# A nanobody against SPTBN5, mutation by mutation

An aspartate on a strand of the target, human spectrin beta chain, non-erythrocytic 5 (SPTBN5), meets an arginine of the starting nanobody in a salt bridge. Elsewhere the site offers hydrophobic strand residues and a serine-rich loop. All structures and effects on binding here are computed predictions, not measurements.

Target sequence: TPTMEGSLEFKQHLLPGGRQPSSSSWDSCRGNLQGSSLSLFLDERMAAEKVASIALLDLTGARCERLRGRHGRKHTFSLRLTSGAEILFAAPSEEQAESWWRALGSTAA

Starting nanobody: EVQVVESGGGLVQPGGSLRLSCAASGFTFSNYDYAMGWYRQAPGNQHERVAIITSGGSTNYPDSVKGRFTISRDNAKNTGYLQMNSLKSEDTAVYYCATKVDYTFSGIWDYWGQGTQVTVSS

The predicted pose of the binder on its target:
């Protein structure tokens, strides 16, 4: 099963049901893609312990799209969940954003 | 209907303390494992994460507040707290509480309050 792991920034653009959050800002995380699940950890210690992720996102039915440097970041993609929530991600490079997009897209299919 | 309401904001002198509360209500689950976070925004600045407490009780703070702010929660009351000590003028902001009450598939945060103002001024 493909595994992908790396540093990302994230921003929750829409809440479940398409609702607007009261605060929306870019934050740093470590992403871990395992099977159809994407786990997000706020720091390396939490990632290493694998017990305190801030989110576990099921990618089944999700839509993943490349963005072109919108929302104040360059190497971005979006993930729209079946709940209606939407999370924006930024990778450290265009190559990494492309890799994430391909991995997330193949998992969501 | 789930609602999230912040309280405890106000005006305080530098070096002072405030305790913010984040009360969540309207849950239909008996699940007492939920996460909370605090974010802030000052005019002209980006929003900033201030504190998170995970469902397992682990906490995370950015360097700007580490050692001064403490997040905690009372699961029986569905209420979280942010103790803010040694306040500085740079802490002036609207503080927002976020909660995650469904740990599966919903996104990162599920509900947010409307914010409470904290002003640190002489």

Numbering runs sequentially along each chain, not by an antibody scheme. The salt bridge joins binder Arg49 to target Asp27. The binder's framework also covers the target loop from Pro21 to Ser25, CDR2 lies against target Leu42, Ala52 and Ile54, and CDR3 sets Ile108 among target Phe10, Leu40 and Ile87. Every mutation is made in the binder and judged against the best sequence so far, the working design.

## Lys100 to Arg and Ser106 to Glu

What happens when CDR3 takes arginine at 100 and glutamate at 106?

The calculation strongly disfavors the pair, and the starting design stays. Beforehand, Lys100 grazes target Ile54 and Ser106 makes a backbone hydrogen bond to target Ser83. The mutant cannot be placed reliably on the target, so its contacts cannot show which change is responsible.

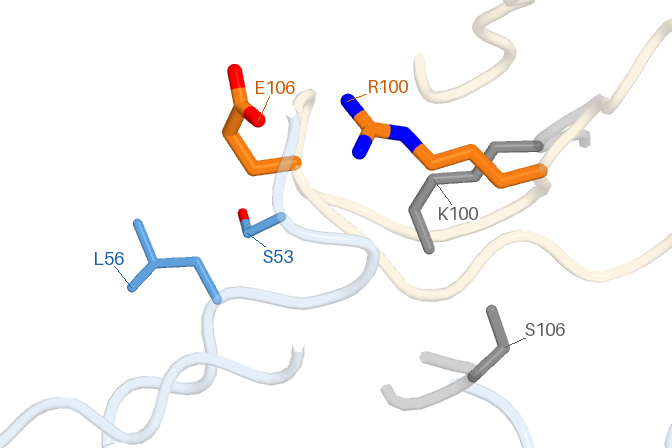
Ser106 to Glu and Lys100 to Arg near target Ser53 and Leu56, with the old binder overlaid on the new pose, old side chains gray, new ones orange and target residues blue. Throughout, dashed lines are the polar contacts of just the one model drawn; the description keeps to bonds found in a majority of the models.

## Lys100 to Arg and Tyr103 to Thr

How does the same arginine fare alongside threonine at 103?

This pair is strongly favored and becomes the working design. Arg100 hydrogen bonds to the backbone of target Ile54, a job suited to its long side chain and multiple donors. Thr103 gives up the tyrosine's faint contact with target Ser53 and Leu56, while binder Thr104 gains a hydrogen bond to the backbone of target Leu56. These bonds may explain the gain, though neither mutation is isolated. Since arginine is acceptable here, suspicion for the previous result falls on Glu106.

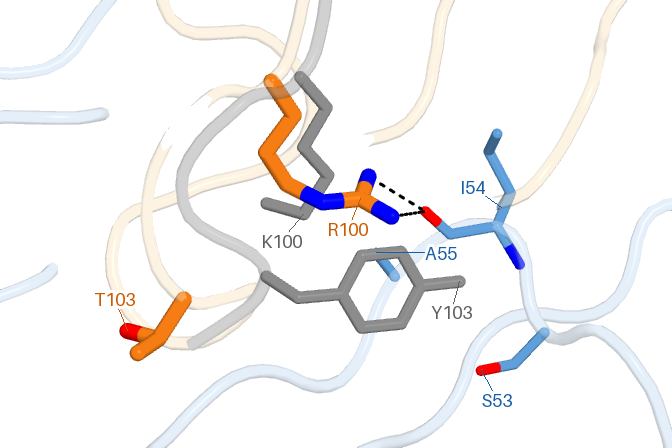
Lys100 to Arg and Tyr103 to Thr beside target Ser53, Ile54 and Ala55.

## Thr103 to Phe

What does phenylalanine do at this CDR3 position?

It is heavily disfavored, so threonine remains. Neither side chain holds a steady contact with the target, but neighboring Thr104 loses its hydrogen bond and packing with target Leu56. Any effect of the ring is therefore probably indirect, perhaps through the loop's shape.

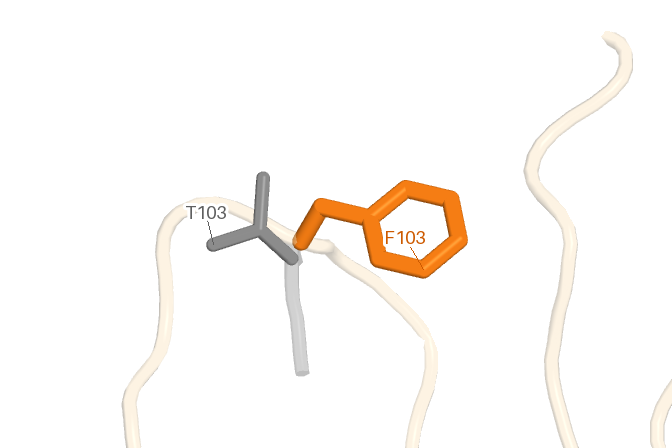
Thr103 to Phe, with no target residue near enough to draw.

## Asn31 to Thr, Tyr32 to Ser, Asp33 to Gly, Thr103 to Tyr and Gly107 to Ala

What comes of changing CDR1 and CDR3 together?

The calculation favors the set, and all five mutations carry forward. Positions 31 to 33 and 103 have no stable target contact before or after. Gly107 only brushes the target around Gln12 and Leu81, whereas Ala107, with its added methyl group, rests on target Pro16. Binder Phe105 gains a backbone-to-backbone hydrogen bond with target Asp58, and binder Ile108 gains contact with target Leu40.

A better-seated CDR3 is a plausible reason, but no single mutation can take the credit. Binder Thr104 again lets go of target Leu56, so that loss does not always sink a design.

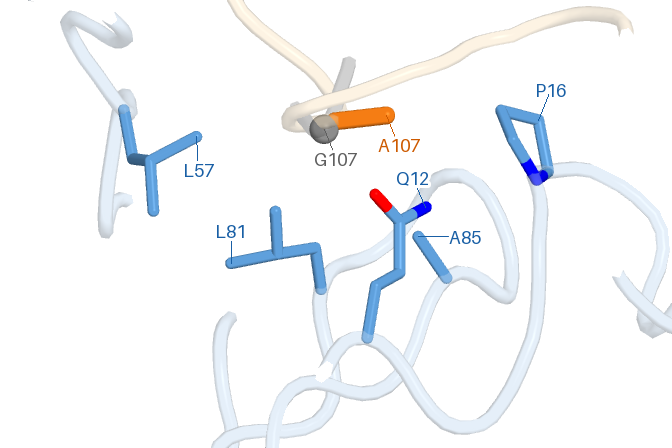
Gly107 to Ala among target Gln12, Pro16, Leu57, Leu81 and Ala85.

## Ser106 to His

Does histidine at 106 in CDR3 make a difference?

The calculation is indifferent, and serine stays. Histidine keeps the backbone hydrogen bond to target Ser83 and also leans against that residue. A bond made through the backbone may depend little on this swap of side chains.

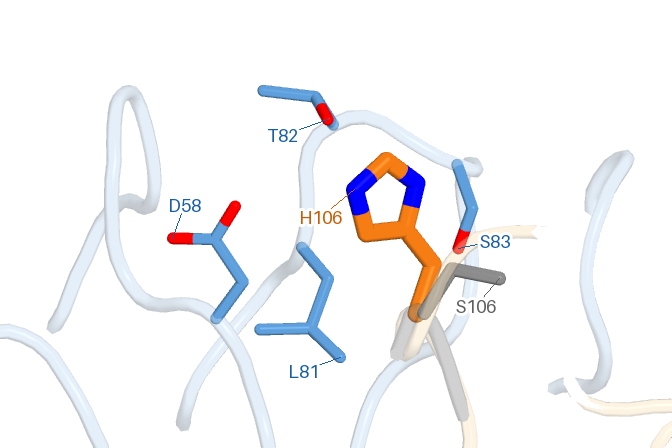
Ser106 to His near target Asp58, Leu81, Thr82 and Ser83.

## Ser106 to Arg

And a positive charge at the same position?

Arginine is neither favored nor disfavored, and is not adopted. It preserves the backbone bond to target Ser83 and adds packing against target Pro16 and Ser83. As with histidine, the extra contact brings no clear gain in predicted binding.

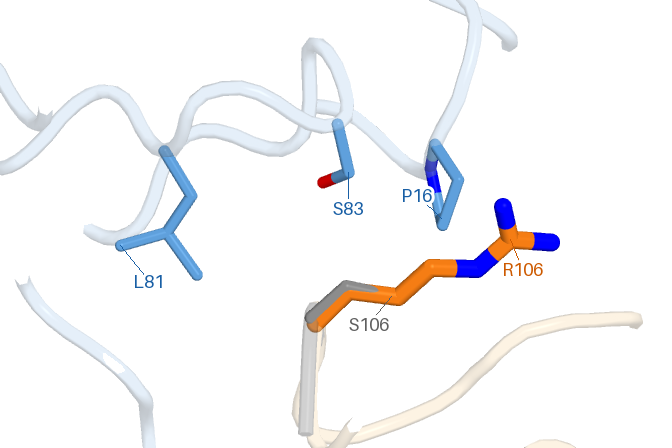
Ser106 to Arg near target Pro16, Leu81 and Ser83.

## Thr28 to Ser, Tyr34 to Val, Thr54 to Val and Ser58 to Tyr

How do these CDR1 and CDR2 mutations fare as a group?

They are favored by the calculation and enter the working design. Positions 28 and 34 in CDR1 make no steady target contact in either form. In CDR2, Thr54 and Ser58 only skim the target, whereas Val54 packs against target Ala52 and Tyr58 against both Ala52 and Met46, a helix residue. A nonpolar valine and an aromatic ring suit these hydrophobic partners, which may account for the gain, although the mutations are not tested separately.

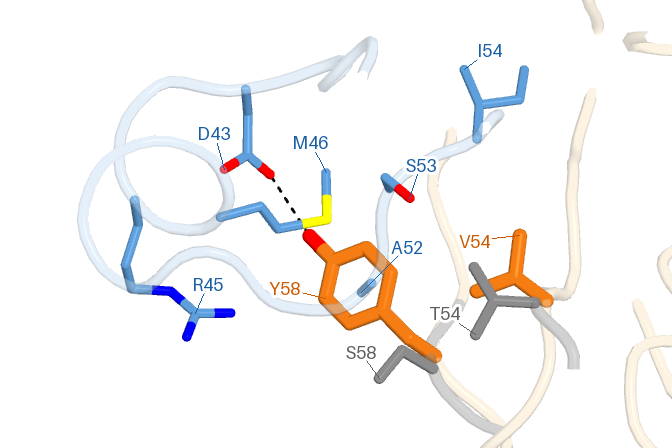
Thr54 to Val and Ser58 to Tyr facing target Asp43, Arg45, Met46, Ala52, Ser53 and Ile54.

## Phe29 to Leu, Ala35 to Gly and Val54 to Tyr

What if two CDR1 side chains shrink while position 54 grows?

The combination is strongly disfavored and is dropped. Tyr54 extends valine's contact with target Ala52 to Ser53 and Ile54, while positions 29 and 35 remain out of steady contact. The contacts do not explain the loss. The ring may fit awkwardly, or the smaller CDR1 residues may support the binder's fold less well.

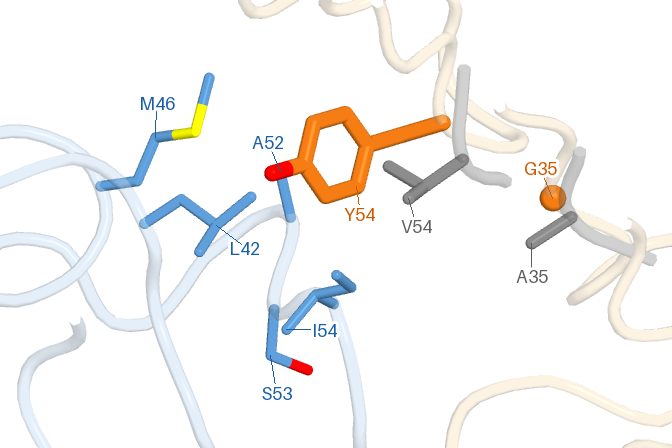
Val54 to Tyr and Ala35 to Gly, with target Leu42, Met46, Ala52, Ser53 and Ile54.

## Val34 to Met and Ile52 to Thr

What follows from methionine in CDR1 and threonine in CDR2?

The result is about even, so the working design stands. Position 34 still has no lasting target contact. Ile52 touches target Leu42 and Ile54, while the shorter threonine reaches only Ile54. Binder Val54 and Trp109 also gain contact with target Ile54, possibly compensating, though binder Ile108 loses it.

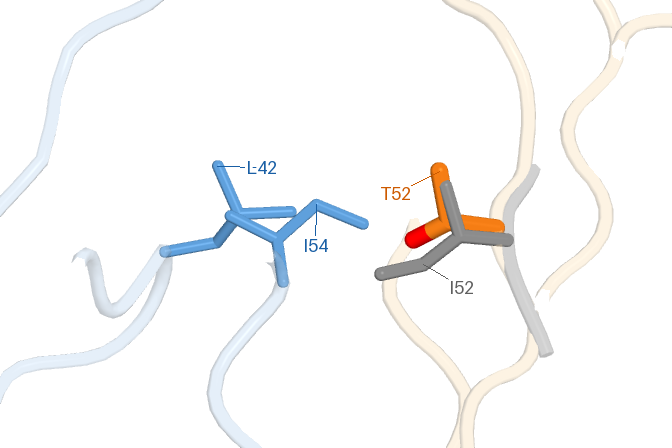
Ile52 to Thr beside target Leu42 and Ile54.

## Phe105 to Tyr

Does a hydroxyl on this CDR3 ring matter?

The calculation shows no real preference, and phenylalanine is retained. Both residues lie on target Leu56 and pair their backbone with that of target Asp58. Tyrosine also packs against target Leu57 and Asp58, but the shared ring and backbone bond may already supply what the position needs.

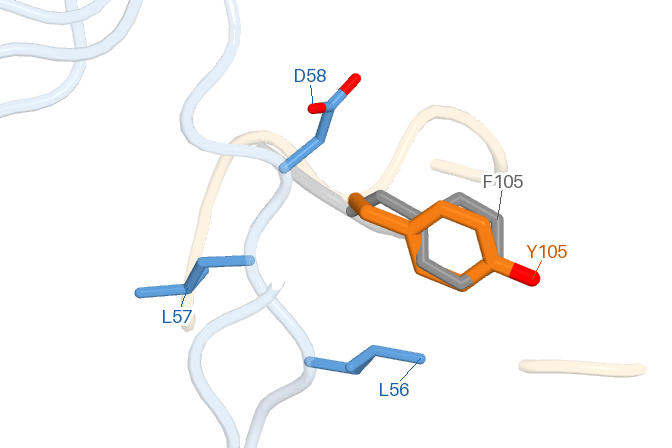
Phe105 to Tyr along target Leu56, Leu57 and Asp58.

## Phe29 to Leu

How does leucine at 29 behave on its own?

It is probably disfavored, and Phe29 stays. Neither residue steadily touches the target, and binder Phe105 and Ile108 actually gain contacts, so the interface offers no explanation. Phenylalanine may help support CDR1 from within, and its removal may have contributed to the earlier setback that included it.

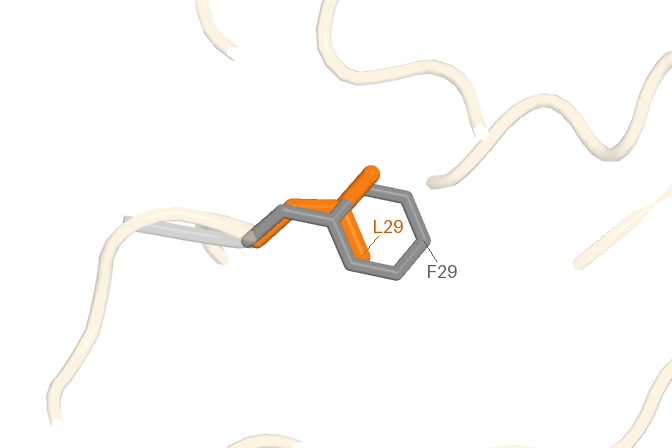
Phe29 to Leu, with no target residue close enough to show.

## Ile108 to Phe

What happens when an aromatic ring replaces this CDR3 isoleucine?

The calculation disfavors it by a wide margin, and isoleucine is kept. In the working design, Ile108 sits against target Phe10, Ile54 and Ile87 and makes a backbone hydrogen bond to target Gln12. Phenylalanine spreads onto target Leu40, Ala55 and Leu57 but loses that bond and the Ile54 contact. A likely reading is that the bulkier ring displaces the backbone, at a cost the added packing cannot repay.

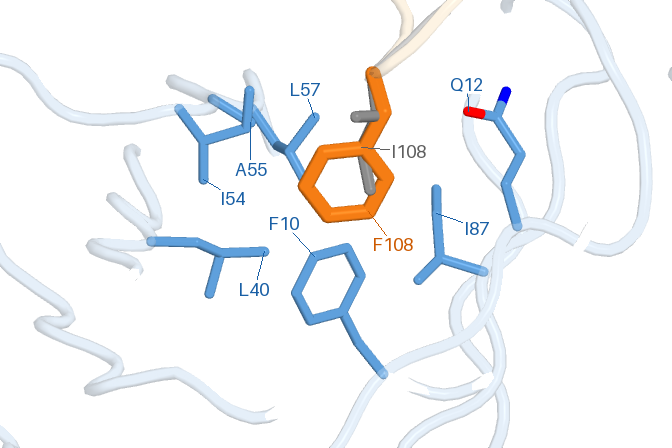
Ile108 to Phe among target Phe10, Gln12, Leu40, Ile54, Ala55, Leu57 and Ile87.

## Ile52 to Thr and Tyr103 to Thr

What do threonines at 52 and 103 do together?

The pair is favored, and both are carried forward. Thr52 again keeps target Ile54 and releases Leu42. Tyr103 by now rests on target Pro16 and Ser83, contacts that threonine gives up. Meanwhile binder Val54, Phe105 and Ile108 gain packing with target Ile54, Leu57 and Gln12, respectively, so the smaller residues may let their neighbors settle. The earlier neutral result with Thr52 points toward Thr103, but that trial also changed position 34, leaving the credit uncertain.

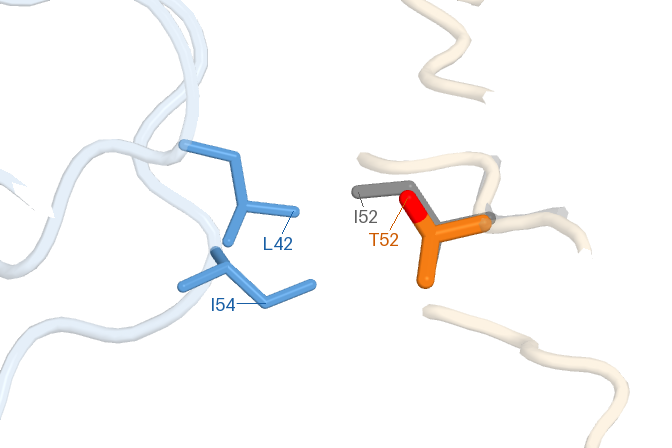
Ile52 to Thr with target Leu42 and Ile54.

## Ser106 to Asn

How does an amide side chain fare at 106?

It comes out level in the calculation, and serine remains. Asparagine keeps the backbone bond to target Ser83 and adds packing there. Binder Phe105 loses its contact with target Leu57 and its backbone bond with target Asp58, which may offset any benefit.

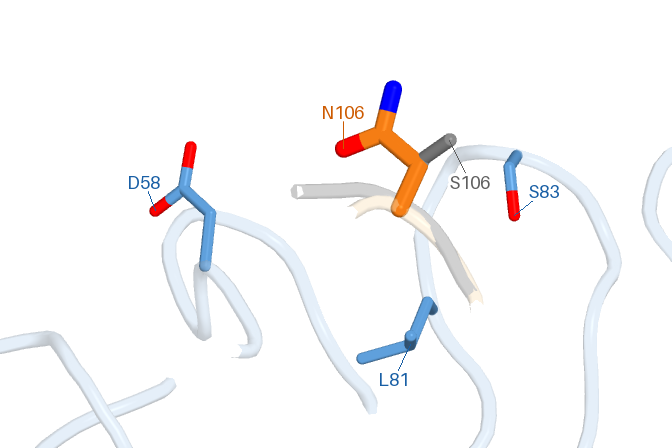
Ser106 to Asn near target Asp58, Leu81 and Ser83.

## The resulting design

The best design overall comes from the trial pairing Ile52 to Thr with Tyr103 to Thr. The calculation strongly favors it over the start and models its interface with confidence. Its changed residues are Ser28, Thr31, Ser32, Gly33 and Val34 in CDR1, Thr52, Val54 and Tyr58 in CDR2, and Arg100, Thr103 and Ala107 in CDR3.

Final sequence: EVQVVESGGGLVQPGGSLRLSCAASGFSFSTSGVAMGWYRQAPGNQHERVATIVSGGYTNYPDSVKGRFTISRDNAKNTGYLQMNSLKSEDTAVYYCATRVDTTFSAIWDYWGQGTQVTVSS

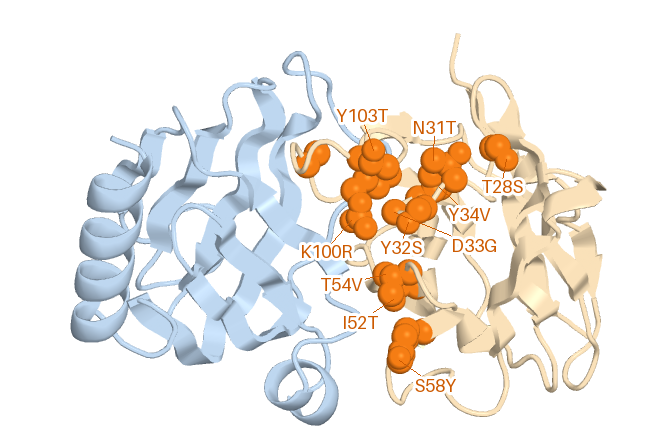
The final complex, with the target pale blue, the binder pale orange and side chains that differ from the start as orange spheres.

## What does this target want from a binder?

The predictions favor a CDR3 held by backbone hydrogen bonds to target Gln12, Arg19, Asp58 and Ser83. Within it, they favor isoleucine at 108 against target Phe10 and Ile87, and accept phenylalanine or tyrosine at 105 and serine, histidine, arginine or asparagine at 106. Favored combinations place Arg100 at the backbone of target Ile54, Ala107 on target Pro16, Val54 and Tyr58 on the hydrophobic patch around target Ala52, and compact threonines at 52 and 103.

The framework, never mutated here, carries the rest: binder Arg49 pairs with target Asp27, while binder Tyr39, His47, Tyr96 and Trp112 lay their rings along the serine-rich loop.

The predictions argue against phenylalanine at binder position 103 or 108, and probably against leucine at 29. Glu106, Tyr54 and Gly35 are suspect, though each appears only alongside other mutations. Touching more of this target does not by itself improve predicted binding.